User: The target is a YmaF family protein from Eubacteriales.

Target sequence: MPKHSHSYSGATTYNQGHIHHYGGITSKAQSGVPHNHGMRGITTFNDGHEHNYVTETSPAIDLPDGRHYHSFRTRVEFEDGHIHYMSGYTSAD

Starting binder: RNPSDLDPDDLDDVSRFNRAIMRLLDKAMTMRSAGEFAAAIRRDPILAAYLDLVVEELERMVANARRTGEERTKGNIYRVAREWLDAWRASR

Predicted starting complex, target first:
């Protein structure tokens, strides 16, 4: 079974008068078996700073057509005296 | 590290790639023209080294935002990314 990854994107929660955007690819995981993916990166620069993040997605959520996606929910790393939360869904694969 | 050596199983490599994507979006939000964008790429060796992969991934991000309706609800960032991707491909 080949390995695969997903794309993701979104906006953080509002805090301290602003939001950030985020996006990228997940790490690869084995197709066709129970799996999660790693997510690591930075947000866009806004309000004079950016936030790093690292997390892991949910297990695969199956679609009726045989594809799957994942959910994620995490806090970005503390920076500039505050945090934001990021949550959403990856692309289907 | 050379982008052609990117290992998607390595989370640090994935993080560098994702950082390059975010820096491209930040530049796109501040640039006024494709010429200004090209000049900025020439001055950023990390972005320049990742460029082909970053452009491909920006395309996927825009497609995903369009599919989920996020392009309409999450502001202009994905529209700006799409416009710059179109201009960049036309300039090749």
């Amino acid at each position: 079974m080949p390995k695969h990854s997903h794309s993701y994107s979104g906006a953080t929660t509002y805090n301290q008068g602003h939001i950030h955007h985020y996006g990228g690819i997940t790490s690869k995981a084995q197709s066709g078996v129970p799996h999660n993916h790693g997510m690591r990166g930075i947000t866009t620069f806004n309000d004079g700073h950016e936030h790093n993040y690292v997390t892991e997605t949910s297990p695969a959520i199956d679609l009726p057509d045989g594809r799957h996606y994942h959910s994620f929910r995490t806090r970005v790393e503390f920076e500039d005296g505050h945090i934001h939360y990021m949550s959403g869904y990856t692309s289907a694969d | 590290r050379n982008p052609s050596d990117l290992d998607p199983d390595d989370l640090d490599d994935v993080s560098r790639f994702n950082r390059a994507i975010m820096r491209l979006l930040d530049k796109a939000m501040t640039m006024r023209s494709a010429g200004e964008f090209a000049a900025a790429i020439r001055r950023d060796p990390i972005l320049a080294a990742y460029l082909d992969l970053v452009v491909e991934e920006l395309e996927r991000m825009v497609a995903n935002a369009r599919r989920t309706g996020e392009e309409r609800t999450k502001g202009n960032i994905y529209r700006v990314a799409r416009e710059w991707l179109d201009a960049w491909r036309a300039s090749r």

Every structure and outcome here is computed, with no lab measurement behind it.

Do the binder edits Val14Gln and Arg23Glu together undermine what the starting design, our reference, does well?

Reply: Yes, they badly undermine predicted binding. In helix 1, Val14 rests against target Ile25 and Arg23 forms a salt bridge with target Glu50. The mutant cannot be placed reliably. Lost hydrophobic packing or charge repulsion could be responsible, but neither edit is isolated.

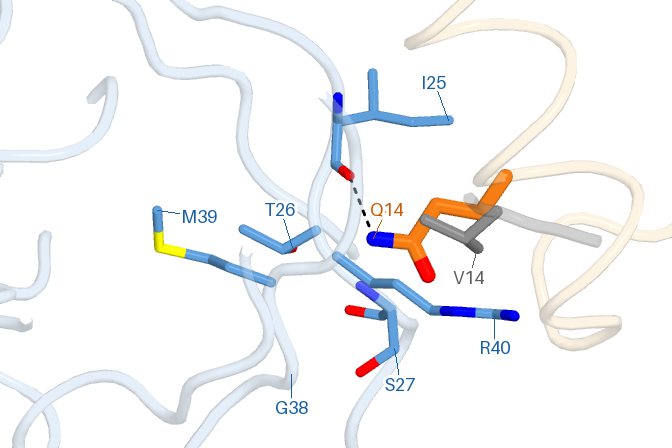
Val14Gln near target Ile25 and Ser27, with the old side chain gray, the new one orange and target residues blue. These views use one predicted model apiece and draw its polar contacts as dashes; the description keeps to bonds found in a majority of the models.

User: Does Asn18Tyr strengthen or weaken the complex?

Reply: It weakens the modelled complex. Asn18, in helix 1, hydrogen-bonds to target Tyr8 and the backbones of target Ile25 and Arg40. A bulky ring probably cannot replace that compact amide, though the mutant's placement is uncertain.

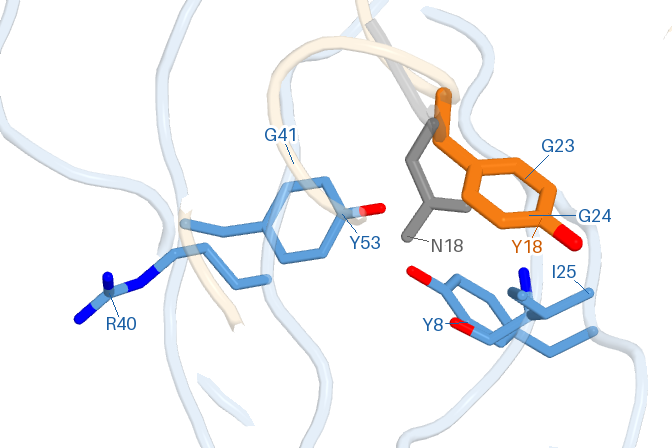
Asn18Tyr laid onto the earlier pose, beside target Tyr8, Ile25 and Arg40.

User: What is your best estimate: does Glu70Gln strengthen, weaken or preserve binding?

Reply: It strengthens it greatly, by this estimate, and becomes the reference. Glu70, in helix 5, only grazes target Ser9. Gln70 meets target Gly10 and hydrogen-bonds to target Ala11's backbone, while binder Tyr78 gains contact with target His21. The helix may be better seated.

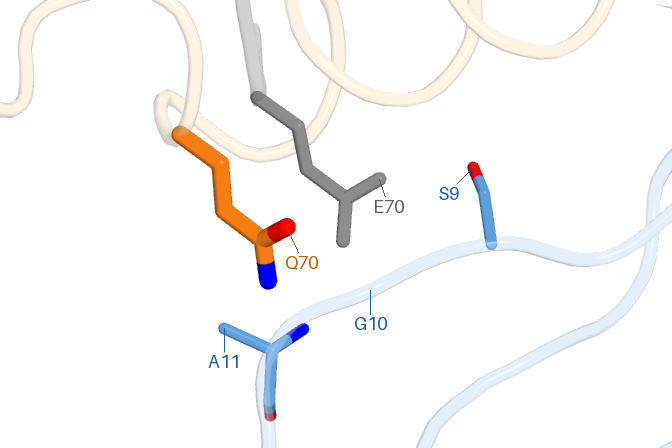
Glu70Gln beside target Ser9, Gly10 and Ala11.

User: Up, down or flat: binding after Phe17Tyr with Tyr78Ala?

Reply: Far down, as predicted. Either ring at position 17 touches target Ile25. In helix 5, however, alanine gives up Tyr78's packing against target Ser9, Gly10 and His21, and its hydrogen bonds to the target backbone. That seems the likelier cause, though the edits come together.

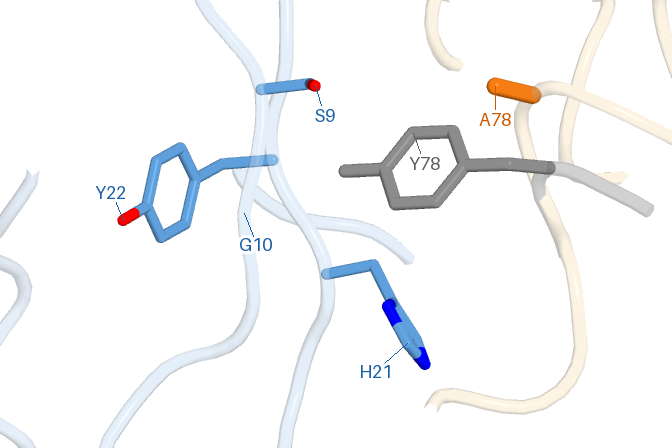
Tyr78Ala beside target Ser9, Gly10, His21 and Tyr22.

User: After Glu57Phe, does the binder bind more or less avidly?

Reply: Less avidly, the prediction suggests. In helix 4, Glu57 hydrogen-bonds to target Ser7, whereas the ring lies over target Ser9, Gly23 and Gly24. Binder Gln70 and Ile77 also lose contacts, which the new packing apparently fails to offset.

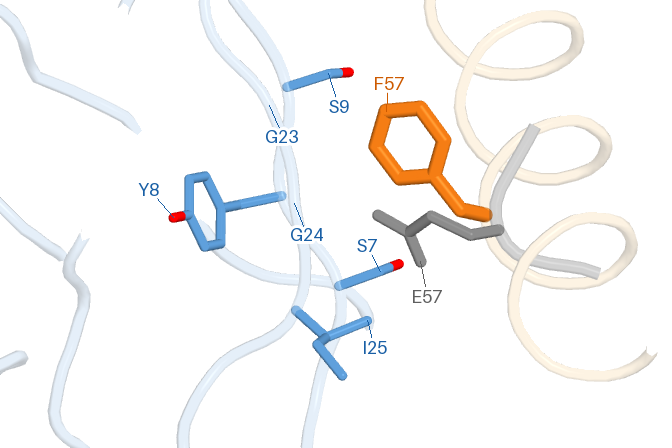
Glu57Phe beside target Ser7, Ser9, Gly23 and Gly24.

User: Does Arg67Trp undermine what the reference does well?

Reply: Yes, predicted binding suffers. Arg67, in helix 4, hardly reaches target Thr90, while tryptophan contacts target Tyr69, Tyr89 and Thr90. But binder Arg19 loses its hydrogen bond to target Asn52, and binder Tyr78 leaves target His21, so the local gain may cost fit elsewhere.

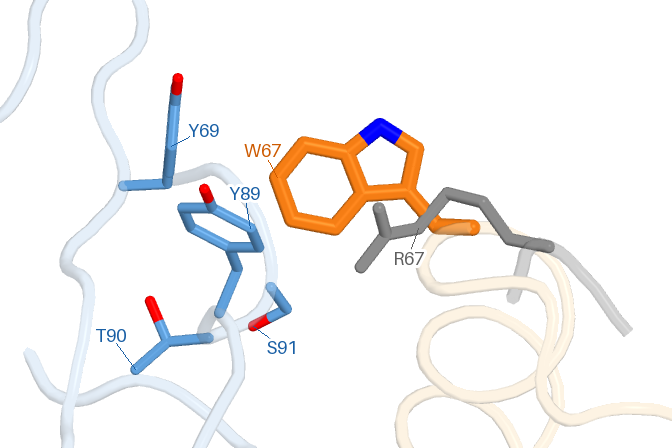
Arg67Trp beside target Tyr69, Tyr89 and Thr90.

User: Does Ile77Tyr strengthen or weaken the complex?

Reply: It sharply weakens the modelled complex. This helix 5 position keeps touching target His21 and adds target Thr44. Yet the binder's early loop loses Pro8's backbone hydrogen bond with target Lys28 and Asp9's salt bridge with target Lys3. Perhaps the larger ring shifts the whole binder.

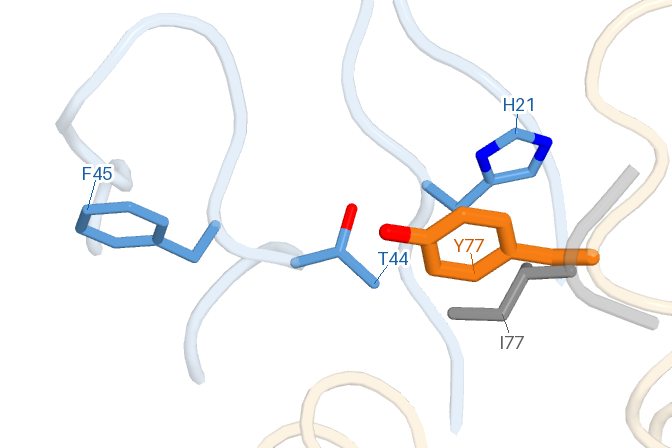
Ile77Tyr beside target His21, Thr44 and Phe45.

User: Would you estimate that Ser15Lys strengthens, weakens or preserves binding?

Reply: It weakens it greatly, by this estimate. Ser15, in helix 1, sits against target Arg40. Lysine brings another positive charge close to that arginine, probably repelling it, and binder Arg19 and Gln70 lose hydrogen bonds.

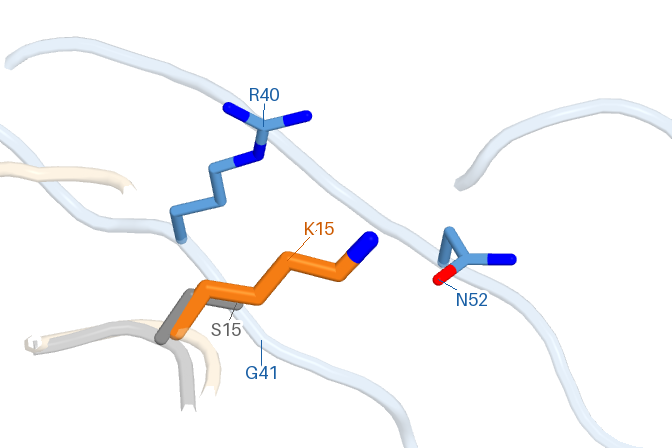
Ser15Lys beside target Arg40, Gly41 and Asn52.

User: Up, down or flat: binding after Arg67Asn?

Reply: Down, in the prediction. Arginine's faint touch on target Thr90 gives way to no stable contact. Elsewhere, binder Glu57 leaves target Gly24, but other contacts form, so the contacts do not readily explain the decline.

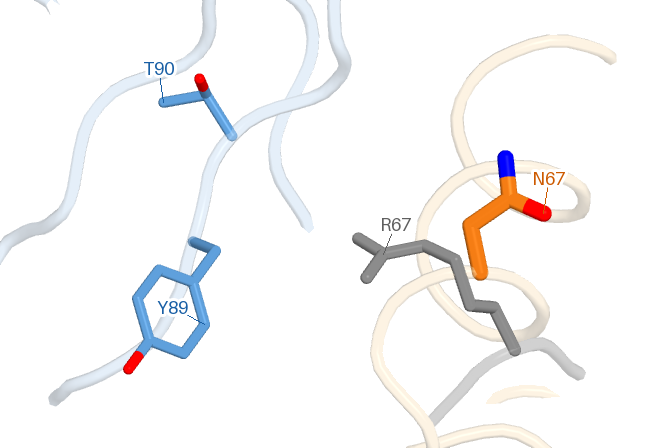
Arg67Asn beside target Tyr89 and Thr90.

User: After Leu11Tyr, is binding more or less avid?

Reply: Much less avid, as modelled. Leu11, in helix 1, nestles against target Gly38, Met39 and Arg40. Tyrosine trades target Met39 for Ser27, and binder Pro8 loses its backbone bond to target Lys28. The ring may be too large here.

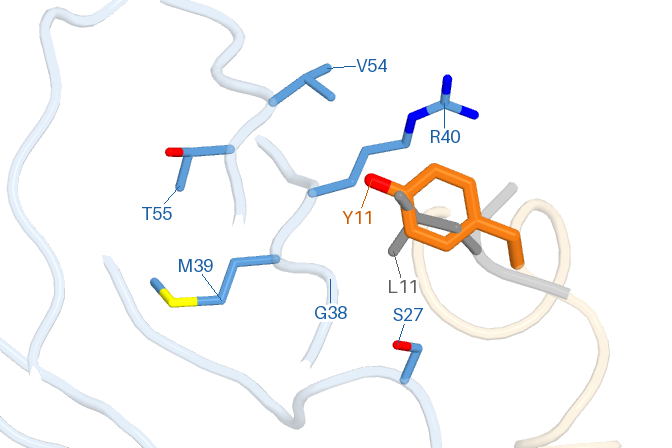
Leu11Tyr beside target Ser27, Gly38, Met39 and Arg40.

User: Does Pro8Leu with Glu57Phe undermine the reference?

Reply: No, it is predicted to build on it, and this mutant becomes the reference. Leu8 keeps the backbone bond with target Lys28 and adds hydrophobic contact with target Ile25. Phe57 again covers target Ser9, Gly23 and Gly24, and binder Gln70 again loses contacts. Since Glu57Phe alone does worse, Pro8Leu makes the difference, perhaps by settling the loop.

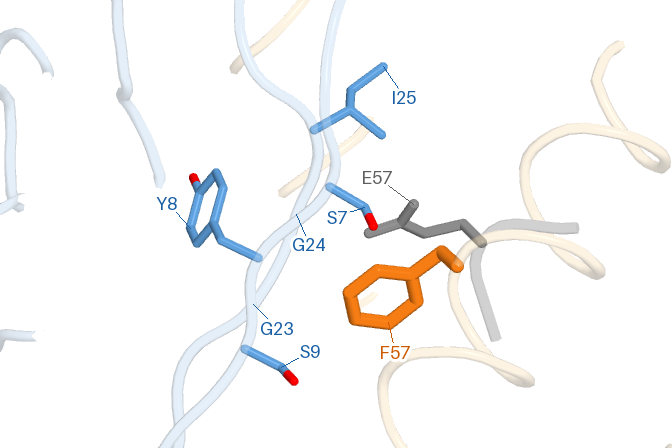
Glu57Phe beside target Ser9, Gly23, Gly24 and Ile25.

User: On this reference, does Leu11Tyr strengthen or weaken the complex?

Reply: It weakens the predicted complex again. Tyrosine reaches target Ser27 but gives up target Gly38 and Met39, and binder Asp9 and Val14 lose packing. Leucine's branched shape seems to fit better in both settings.

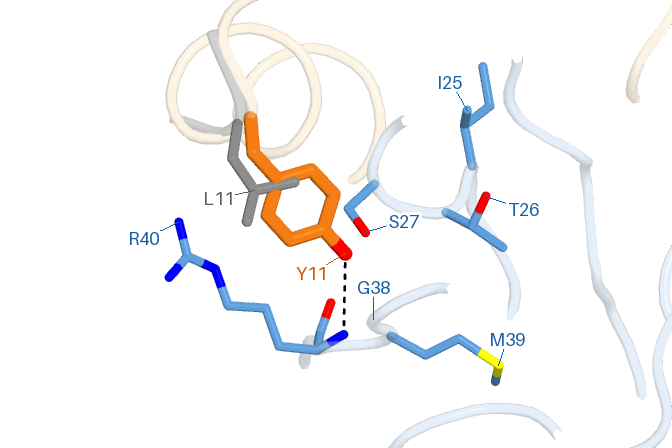
Leu11Tyr near target Ser27, Gly38 and Met39, with the old binder laid onto the new pose.

User: By your best estimate, does Arg60Phe strengthen, weaken or preserve binding?

Reply: It strengthens it, by this estimate, and is carried forward. Arg60, in helix 4, contacts only target Ser91. Phenylalanine spreads across target Ser7, Tyr8, Ser9, Thr90 and Ser91. A flat ring plausibly suits these mostly small residues, outweighing binder Asn64's lost hydrogen bond to target Ser9.

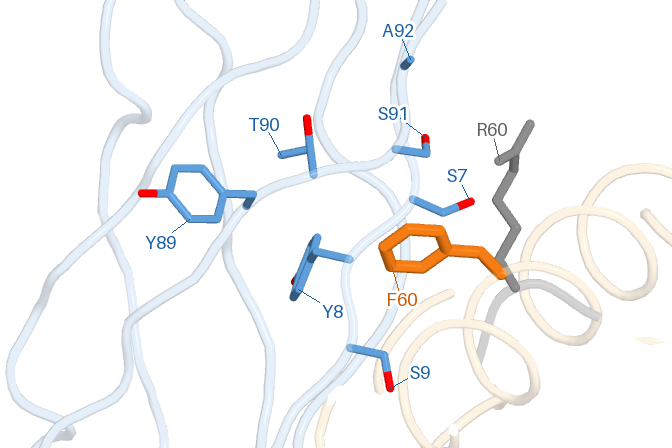
Arg60Phe beside target Ser7, Tyr8, Ser9, Thr90 and Ser91.

User: Up, down or flat: binding after Glu56Arg?

Reply: Flat, as computed, so the reference stays. Glu56, in helix 4, skims target Ser7, while arginine hydrogen-bonds to target Ser5. A peripheral bond competing with water may add little.

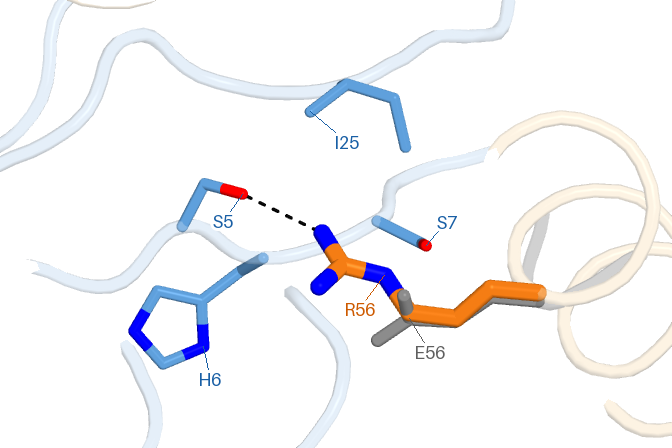
Glu56Arg beside target Ser5, His6 and Ser7.

User: After Leu8Phe with Gln70Glu, is binding more or less avid?

Reply: Apparently neither; predicted binding looks unchanged, and neither edit is kept. Phe8 holds target Lys28 but loses target Ile25. Glu70 contacts target Gly10 and hydrogen-bonds to target Ala11's backbone, where Gln70 now only brushes the surface. The effects may cancel, or both may be small. That bond evidently does not require glutamine.

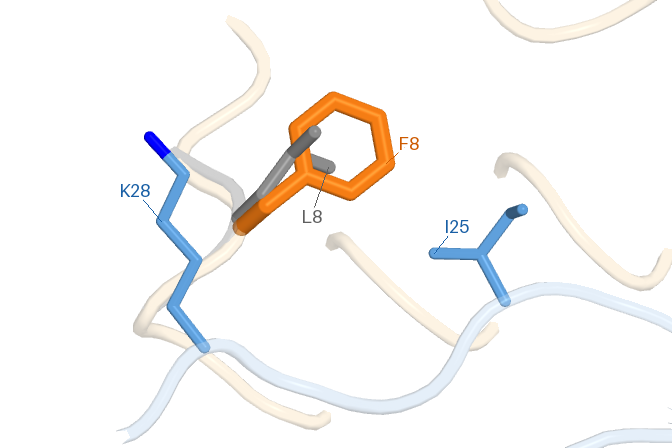
Leu8Phe beside target Ile25 and Lys28.

User: Does Thr73Asp undermine the reference?

Reply: No, it keeps pace in the prediction, but is not adopted. Thr73, in helix 5, has no lasting target contact, and aspartate only grazes target His21. Binder Tyr78 loses its contacts with that histidine at no apparent net cost.

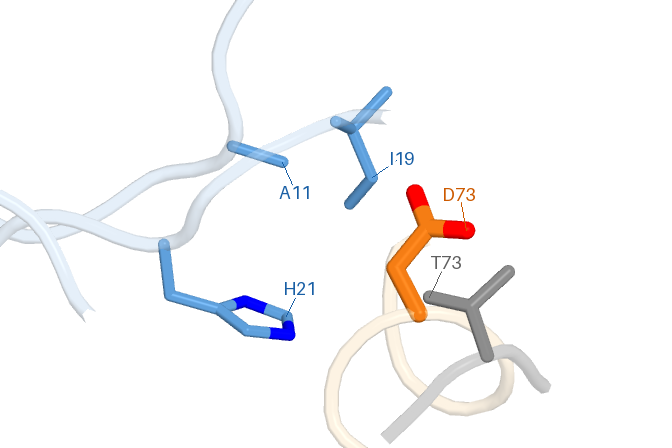
Thr73Asp beside target Ala11, Ile19 and His21.

User: Which design is best overall?

Reply: The one carrying Pro8Leu, Glu57Phe, Arg60Phe and Glu70Gln. It is predicted to bind far better than the start, with a confidently modelled interface.

Final binder: RNPSDLDLDDLDDVSRFNRAIMRLLDKAMTMRSAGEFAAAIRRDPILAAYLDLVVEFLEFMVANARRTGQERTKGNIYRVAREWLDAWRASR

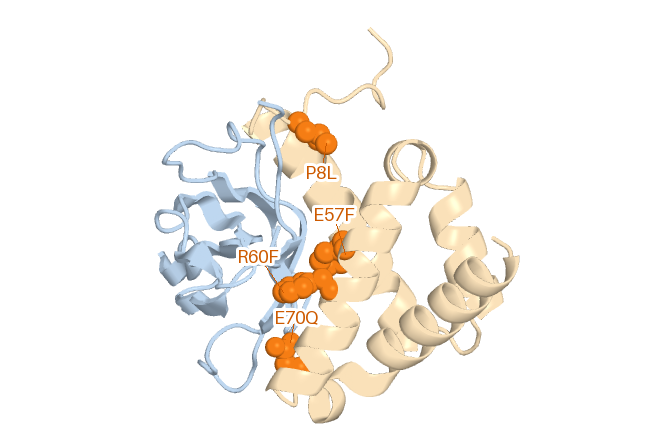
The final complex, with the target pale blue, the binder pale orange and changed side chains as orange spheres.

User: What does this target want from a binder?

Reply: The predictions favor phenylalanine at binder position 60, over the target strand from Ser7 to Ser9, and leucine at 8, against target Ile25 and Lys28. Phe57 is kept alongside Leu8 but is unfavorable alone. Glutamine at 70 helps greatly at first, though its later advantage is unclear.

They also favor keeping the binder's branched Leu11, small Ser15 and hydrogen-bonding Asn18 around target Arg40, along with Arg67 and Ile77. Hydrophobic Val14, positive Arg23 and aromatic Tyr78 look worth retaining, though that evidence comes from paired edits.

They disfavor tyrosine at binder positions 11, 18 and 77, positive charge at 15, and tryptophan or asparagine at 67. Rings seem most useful over small target residues, and costly where they unsettle the binder's loop at target Lys28.